# Reading a minibinder interface with arginyl-tRNA synthetase

Our target was arginyl-tRNA synthetase from Psychroflexus.

Target sequence: MLLNVSYNRPKIKQQINEEVGKPFTFMERIKLGGIGSGKLNIHSSSIQIYNLLILDNNLNICGVEMRPKGIIVTFRSLLETYALVIPYYKLKLYKGQAKVYSIYIDNYFVKVEAKDKRNHEFLKKILKYKSDHFSSDFENY

Starting minibinder: SDENLLDVFGSLFYNADEVDLFYRLGIVVQRRFRRGEPLSEFEQAVARLFRRYLRFRNRNGMDHEDFLEAFRRR

A model of the two together, with the target as the first chain:
């Protein structure tokens, strides 16, 4: 689900919380060792996201935030902020070649560069969290 | 690496007020640790992060207010 989140609209905030859960608490964030990626370089993206990104010179950067039920990929375009909201059951996240990770939901994707150990560990933490909390034993036998 | 502690804190805390709350909690937990008091799993995580924070400050010649300002400007 791709949303414009620039205007702090209560209905959009509620929609995000319904899809991916409310923000983690202070204690939960410490126990998790952090829930945000910081700035990630975008290697490539699906056409809808690409068309937004090319409107801004010098801006091929996103951030990833963990939520209890999914993740949020944020980026900017023309002074506006967009969010790709991905519940864990729709999330496809995997490492490709050359330190590039692929993030997919439906027809959207963003490929991000894991430039250092912290980026790599954060993206692997998402995979572990999804596996630990949203694994279906009925589907994995 | 230690050079990315501001990024680690940005991953953990939404604003400087939460960093300050962590600092106050870290002082309490570190005092209990020094007294030999048992720490919960959560308190042990706080203590580990607090020691990283102190090492970062010392290495960079910062006090807590210097760290808060660096966090705001990252």
């Amino acid at each position: 689900m791709l949303l414009n989140v620039s205007y702090n609209r209560p209905k959009i905030k509620q929609q995000i919380n319904e899809e991916v859960g409310k923000p983690f608490t202070f204690m939960e964030r410490i126990k998790l060792g952090g829930i945000g990626s910081g700035k990630l370089n975008i290697h490539s993206s699906s056409i809808q996201i690409y068309n937004l990104l090319i409107l801004d010179n010098n801006l091929n950067i996103c951030g990833v935030e963990m939520r209890p039920k999914g993740i949020i990929v944020t980026f900017r375009s023309l002074l506006e902020t967009y969010a790709l909201v991905i519940p864990y059951y729709k999330l496809k996240l995997y490492k490709g070649q050359a330190k590039v990770y692929s993030i997919y939901i439906d027809n959207y994707f963003v490929k991000v560069e894991a430039k250092d150990k912290r980026n790599h560990e954060f993206l692997k933490k998402i995979l572990k969290y999804k596996s630990d909390h949203f694994s279906s034993d009925f589907e994995n036998y | 690496s230690d050079e990315n502690l501001l990024d680690v804190f940005g991953s953990l805390f939404y604003n400087a007020d939460e960093v300050d709350l962590f600092y106050r909690l870290g002082i309490v937990v570190q005092r209990r640790f020094r007294r030999g008091e048992p720490l919960s799993e959560f308190e042990q995580a706080v203590a580990r992060l607090f020691r990283r924070y102190l090492r970062f400050r010392n290495r960079n010649g910062m006090d807590h207010e210097d760290f808060l300002e660096a966090f705001r400007r990252r």

Every structure described here, and every gain, loss or lack of change in binding, was a computational estimate rather than a measurement.

## Binder helices 1 and 2

Step 1 was S11Y, in the binder's first helix. The serine lay against target G36, shared a backbone-to-backbone hydrogen bond with I35, and used its hydroxyl to bond to the backbone of both. With tyrosine, predicted binding was weaker, so the starting design remained our baseline, the best design so far. Y11 kept the backbone link to I35, spread across target G36, S37, G38 and R118, and hydrogen-bonded to R118 and the S37 backbone. That longer reach apparently did not repay the loss of serine's close polar fit.

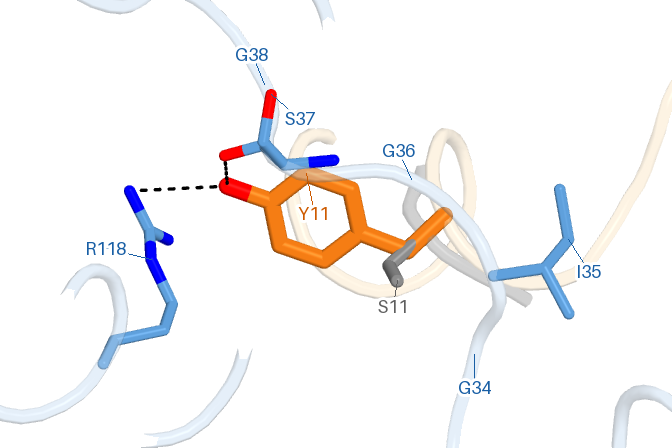
S11Y beside target G34 through G38 and R118, with the old side chain in gray, the new one in orange and target residues in blue. Dashes in these pictures mark polar contacts in a single prediction; some don't hold up in repeat predictions, and the text doesn't count them.

Step 2 took us to helix 2 with E18Y. This glutamate rested on target F26 and formed a salt bridge with R29. The modelled interaction got much weaker, and the variant could not be placed reliably on the target. An aromatic ring might seem a natural partner for F26, but it offered no negative charge for R29, which was the likely problem.

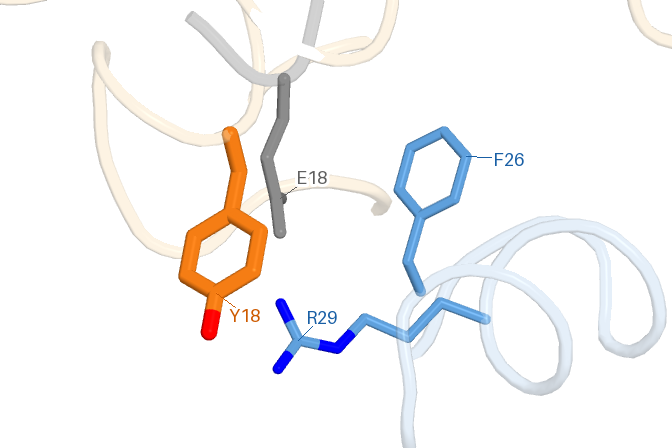
E18Y with target F26 and R29.

Step 3, D7W, replaced a helix 1 aspartate that only grazed target R118. The mutation was predicted to be harmless, with no real gain, and was not kept. The tryptophan leaned on target S37 and R118 and hydrogen-bonded to the S37 backbone, so extra contact at this edge seemed to be worth little.

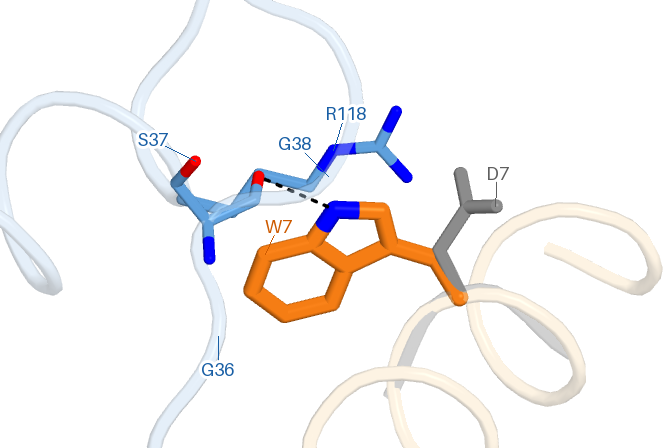
D7W with target G36, S37, G38 and R118.

In step 4, S11L put leucine in place of the serine bonded to target I35 and G36. This variant was expected to be a weaker binder. Leucine still touched G36, but the hydrogen bonds were gone, and neighbouring binder L12 lost contact with target I30. A branched, greasy side chain was probably a poor match for exposed polar backbone.

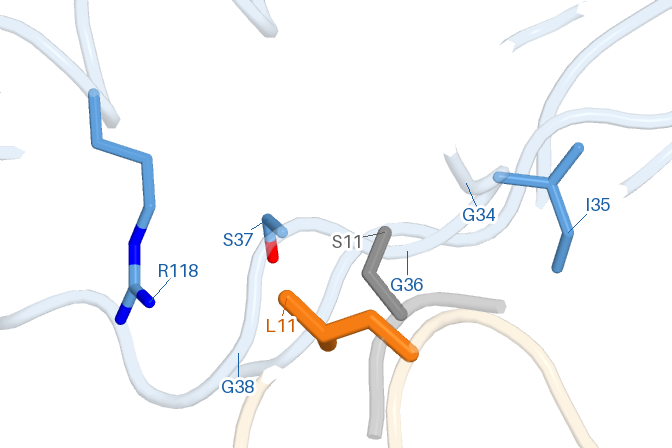
S11L with target G34 through G38 and R118.

Step 5 was E18F, again at the glutamate that met target F26 and R29. Predicted binding was far weaker, and no trustworthy arrangement of the complex emerged. Phenylalanine fared like tyrosine, which pointed to what the two mutations shared: lost charge and added bulk.

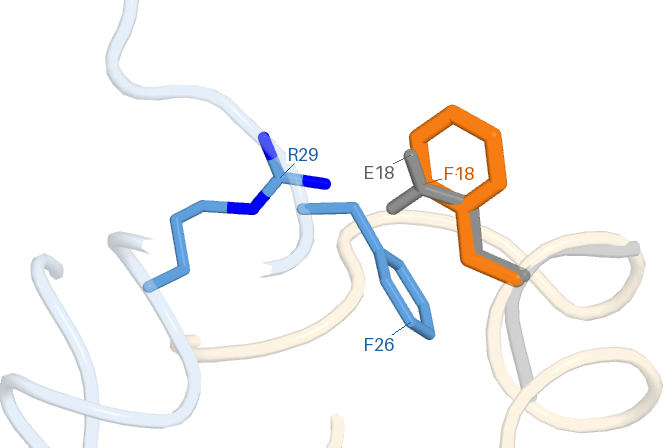
E18F laid onto the earlier design's pose, with target F26 and R29.

Step 6 combined D7E and S11E, changing the aspartate at the fringe of target R118 and the serine on I35 and G36. The pair was predicted to be tolerated, about level with the baseline, which stayed in place. E7 still hardly reached R118. E11, however, formed a salt bridge with it, sat against G36, and made backbone-to-backbone hydrogen bonds with both I35 and G36. Those may have made up for the missing hydroxyl, although neither mutation was tried alone.

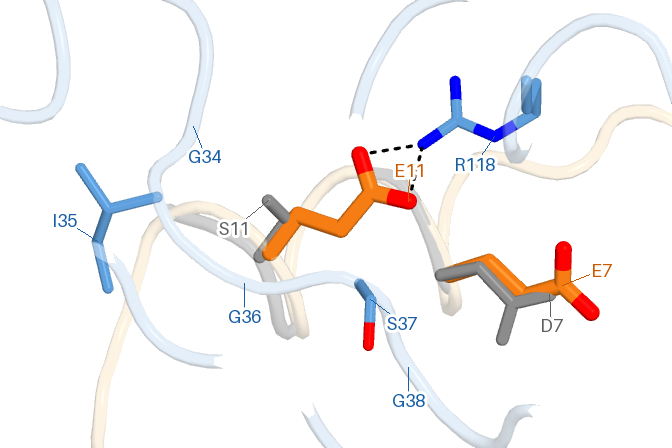
S11E and D7E with target G34 through G38 and R118.

Step 7 paired F22W with L25M in helix 2, where F22 pressed against target F26 and L25 just brushed it. Together they were predicted to be harmful. The model gave no dependable placement from which to read contacts. Tryptophan may have been too large for the space beside F26, but the methionine could also have contributed.

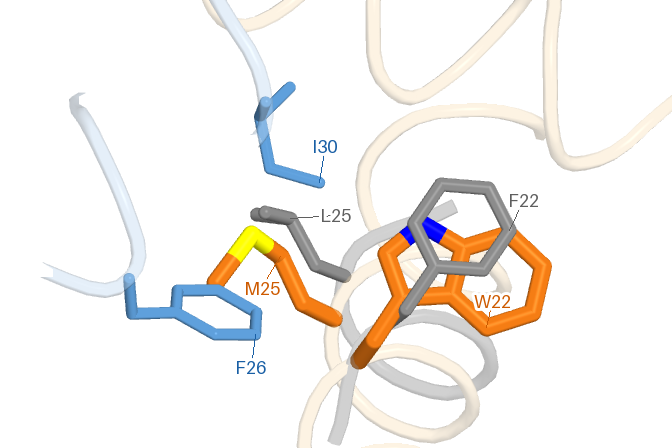
F22W and L25M with target F26 and I30.

Step 8, S11H, returned to the serine that hydrogen-bonded to target I35 and G36. The modelled interaction got weaker. Histidine touched target G36 and G38 without making those bonds, and binder L12 again came away from target I30. Being polar was apparently insufficient here; the residue probably also needed a geometry that suited the target loop.

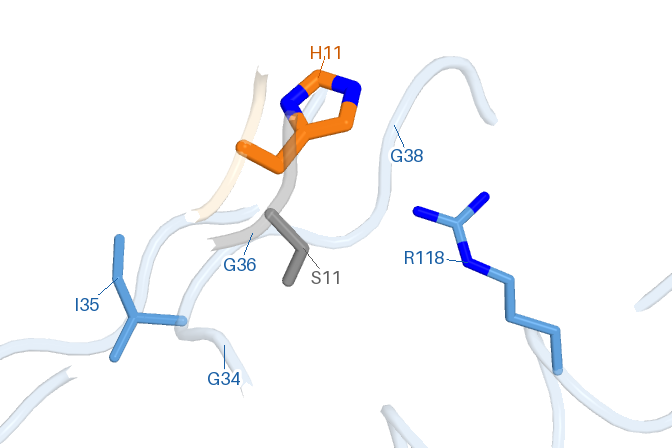
S11H with target G34, I35, G36, G38 and R118.

## Around the contact surface

Step 9 was L5M, at a helix 1 leucine with no consistent target contact. Predicted binding was much stronger, and this variant became the baseline. The methionine made no consistent contact either, so the interface contacts did not explain the result. A more flexible side chain might have helped helix 1 settle against the rest of the binder, but that was only a possibility.

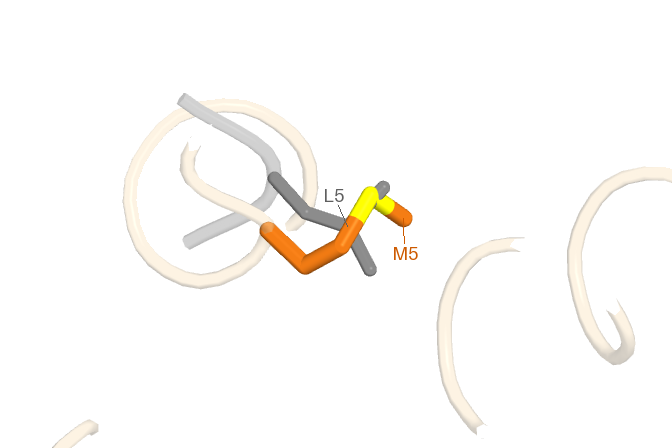
L5M, with no target residue close enough to be drawn.

Step 10 added L25N to that baseline, at the helix 2 leucine that skimmed target F26. It was predicted to be severely damaging. Asparagine had no lasting contact with the target, and the changes spread: binder L12 lost target G33, F13 lost I30, and E18 lost F26, while binder L12 gained packing on R29 and F42 on F26. The leucine had probably supported the hydrophobic face from behind, a job poorly suited to a small polar amide.

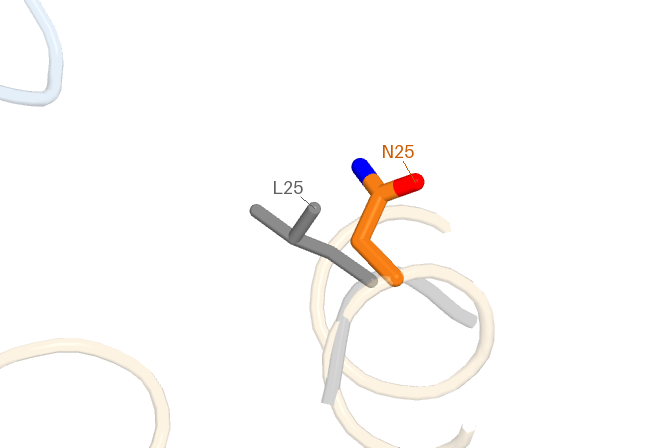
L25N, with the old binder laid onto the new pose and no target residue near enough to be drawn.

## Facing the target helix at F26 and R29

Step 11 brought E18L together with F42K. Binder E18 had its usual partners, target F26 and R29, while F42, in helix 3, lay across target M27, I30 and K31. The result was expected to be a far weaker binder, and its position on the target was uncertain. Leucine could not form the salt bridge, and lysine brought a positive charge toward a largely hydrophobic patch beside K31. Either might have been enough.

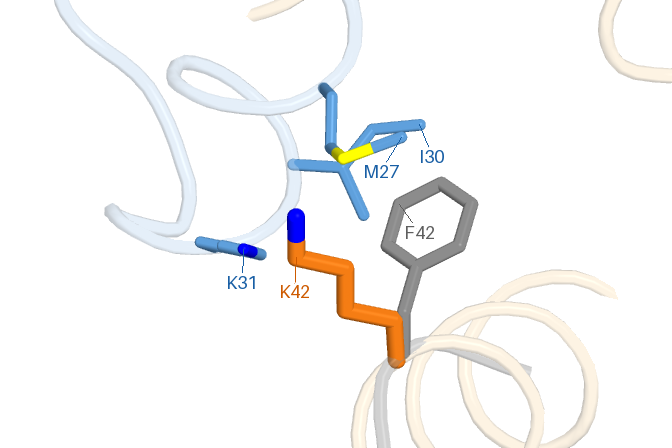
F42K laid onto the earlier design's pose, with target M27, I30 and K31.

In step 12, F13I changed the binder loop residue that nestled against target F26 and I30. The modelled interaction got far weaker, with no convincing bound arrangement. Both side chains were hydrophobic, so shape was the likely issue: a shorter residue, branched near the backbone, might not span the surface that a flat ring had covered.

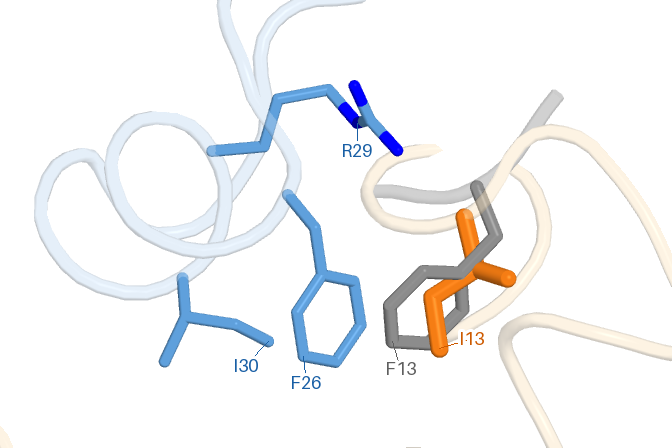
F13I with target F26, R29 and I30.

Step 13, E18W, put tryptophan where glutamate had touched target F26 and paired with R29. It was predicted to be very harmful, and the binder again lacked a reliable placement. Tyrosine, phenylalanine and tryptophan had now all fared alike, suggesting that aromatic surface could not stand in for the charge pair.

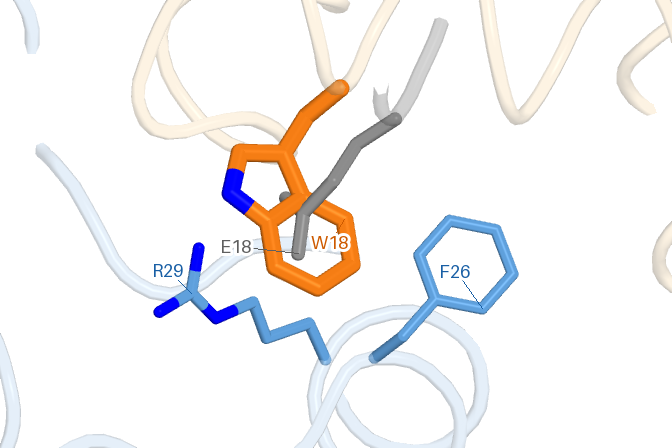
E18W with target F26 and R29.

Step 14 joined F13H and E18R, altering the ring on target F26 and I30 along with the acid on F26 and R29. Predicted binding was much weaker, and the complex could not be modelled with confidence. Arginine would plausibly repel R29, and histidine offered a smaller, more polar ring to a hydrophobic surface. The double mutation could not tell us how the cost was divided.

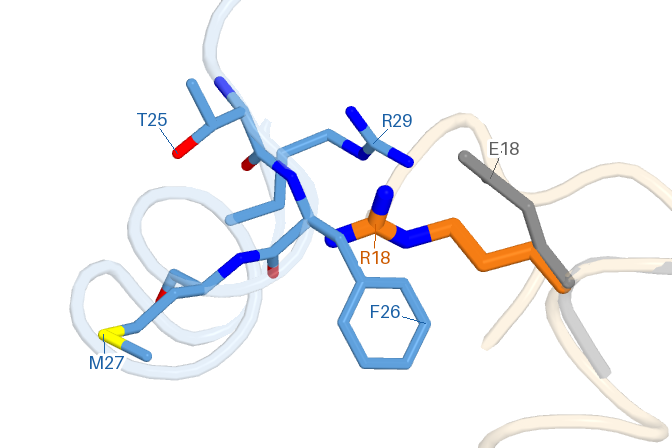
E18R laid onto the earlier design's pose, with target T25, F26, M27 and R29.

Step 15 was Y14D with L21M. In the baseline, the loop tyrosine lay against target P23, R29 and E65 and hydrogen-bonded to E65, while L21 in helix 2 touched target F26. The combination was predicted to be highly damaging, leaving no credible view of the new contacts. Aspartate would have removed a broad ring and placed a negative charge near E65. That was a reasonable suspect, though L21M was never tested separately.

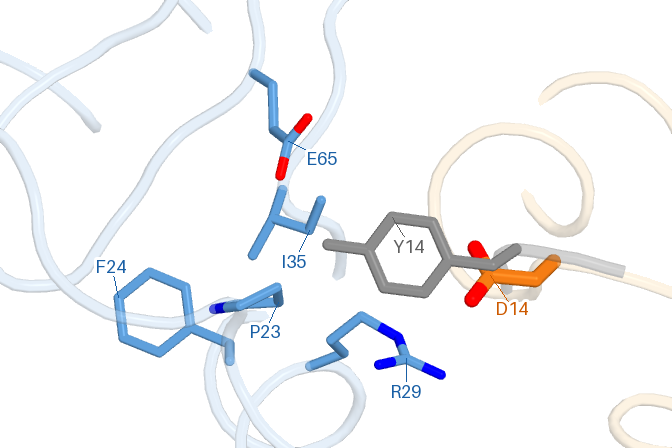
Y14D with target P23, F24, R29, I35 and E65.

## The binder's scaffold and hydrophobic face

Step 16, D63T, changed a loop aspartate that made no regular contact with the target. The mutation was predicted to be helpful, and it joined L5M in the baseline. Threonine did not engage the target either, so the contacts offered no explanation. An indirect effect through loop shape or overall charge was conceivable.

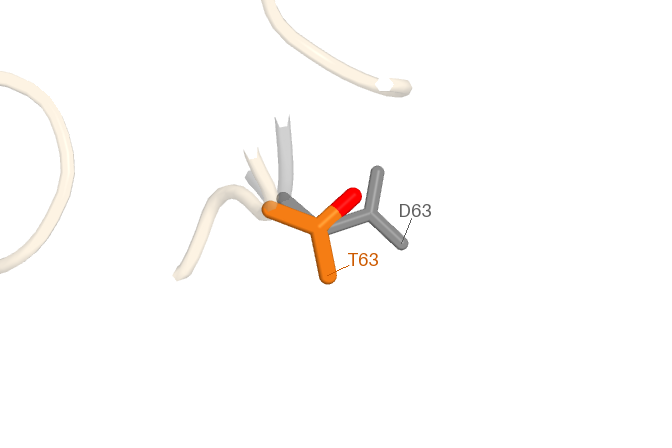
D63T, with no target residue close enough to be drawn.

Step 17 was F22K, at a helix 2 phenylalanine that by now touched both target F26 and I30. The modelled interaction got much weaker. Lysine still reached F26, but the binder shifted: its L12 left target G33 and G34, and its F13 left I30. A salt bridge appeared between binder D7 and target R118, while binder L12 met R29 and E41 met M27. These scattered gains apparently could not replace an aromatic ring within the hydrophobic cluster.

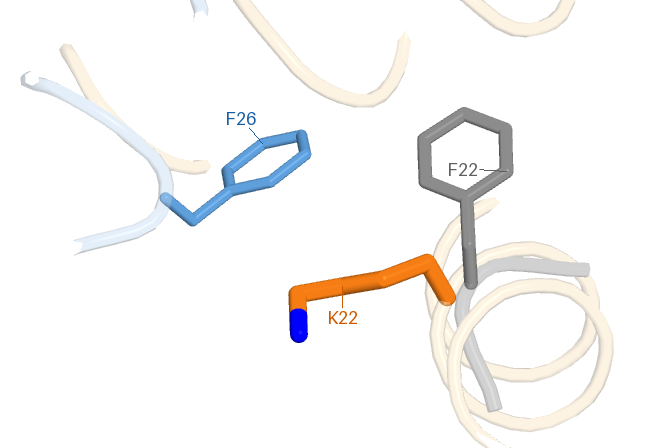
F22K beside target F26, with the old binder laid onto the new pose.

Step 18 combined L12Y and R32K. Binder L12 lay on target I30, G33 and G34, with its backbone hydrogen-bonded to R29; binder R32, in helix 2, had no stable target contact. The pair was predicted to be advantageous, and both entered the baseline. Y12 preserved the leucine's contacts and added a hydrogen bond to the G33 backbone, while binder S11 regained packing against G36. K32 made no stable contact. Glycines leave backbone accessible, which plausibly suited a flat ring tipped with a hydroxyl, but the gain could be assigned only to the pair.

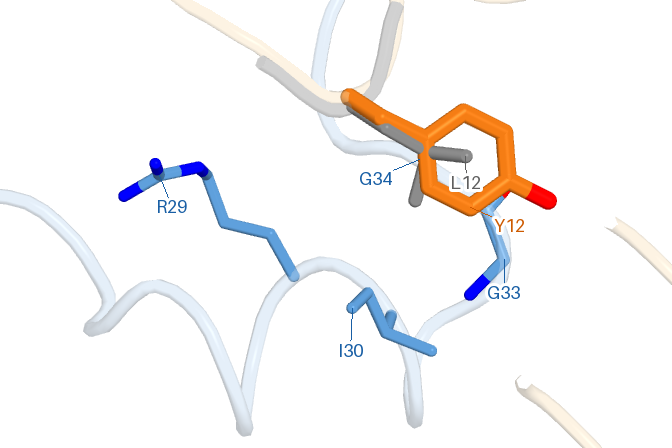
L12Y with target R29, I30, G33 and G34.

Step 19, L21P, replaced the helix 2 leucine that rested on target F26. Predicted binding was essentially unchanged, and the baseline kept its leucine. Proline only grazed F26, and binder S11 lost its packing on G36, but binder Y14 picked up target I35 and A45 picked up I30. Proline often disrupts helices; here, small adjustments elsewhere may have offset the cost.

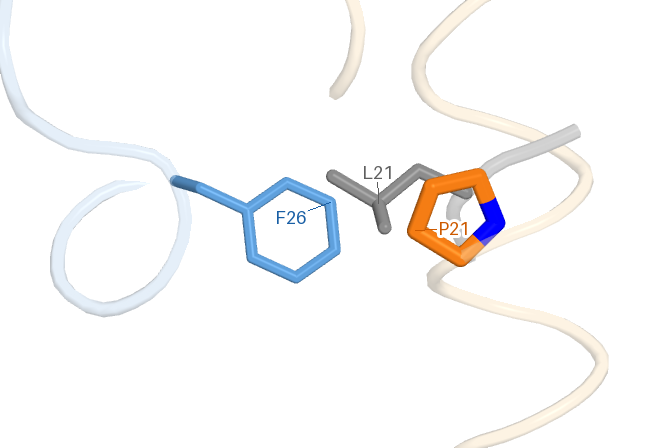
L21P with target F26.

## The interface as a whole

The best design overall carried L5M, L12Y, R32K and D63T. It was expected to be a much stronger binder than the starting design, and its interface was modelled with confidence.

Final minibinder: SDENMLDVFGSYFYNADEVDLFYRLGIVVQRKFRRGEPLSEFEQAVARLFRRYLRFRNRNGMTHEDFLEAFRRR

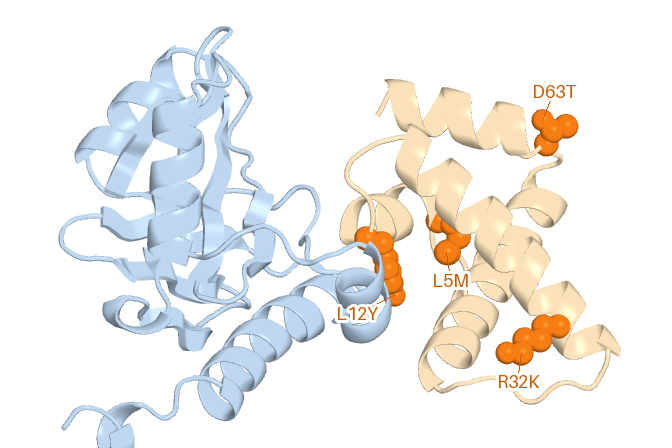
The whole final complex, with the target in pale blue, the binder in pale orange and the side chains that differ from the start as orange spheres.

So what did this target want? The predictions favored a hydrophobic face over target F26, M27 and I30, built from binder F13, F22 and F42 and probably supported by L25. Isoleucine at 13, lysine at 22 and asparagine at 25 each made predicted binding far weaker, whereas position 21 tolerated even proline. The case for F42 rested on its contacts and a double mutation.

Beside that face, the predictions favored glutamate at binder position 18, paired with target R29, and tyrosine at 14, bonded to target E65. Aromatic residues at 18 were the clearest thing to avoid. Leucine or arginine there, and aspartate at 14, also fared badly, though only tested in pairs.

Along the target's glycine-rich loop, the models favored hydrogen bonds to the backbone: serine at binder position 11 and, introduced together with K32, tyrosine at 12. Glutamate at 11 was tolerated alongside D7E, while tyrosine, leucine and histidine were disfavored. Away from the target, M5 and T63 improved predicted binding for reasons the contacts did not reveal. Overall, the predictions favored keeping the aromatic cluster, the salt bridge to R29 and the close fit to the loop backbone over adding bulk merely to touch more of the target.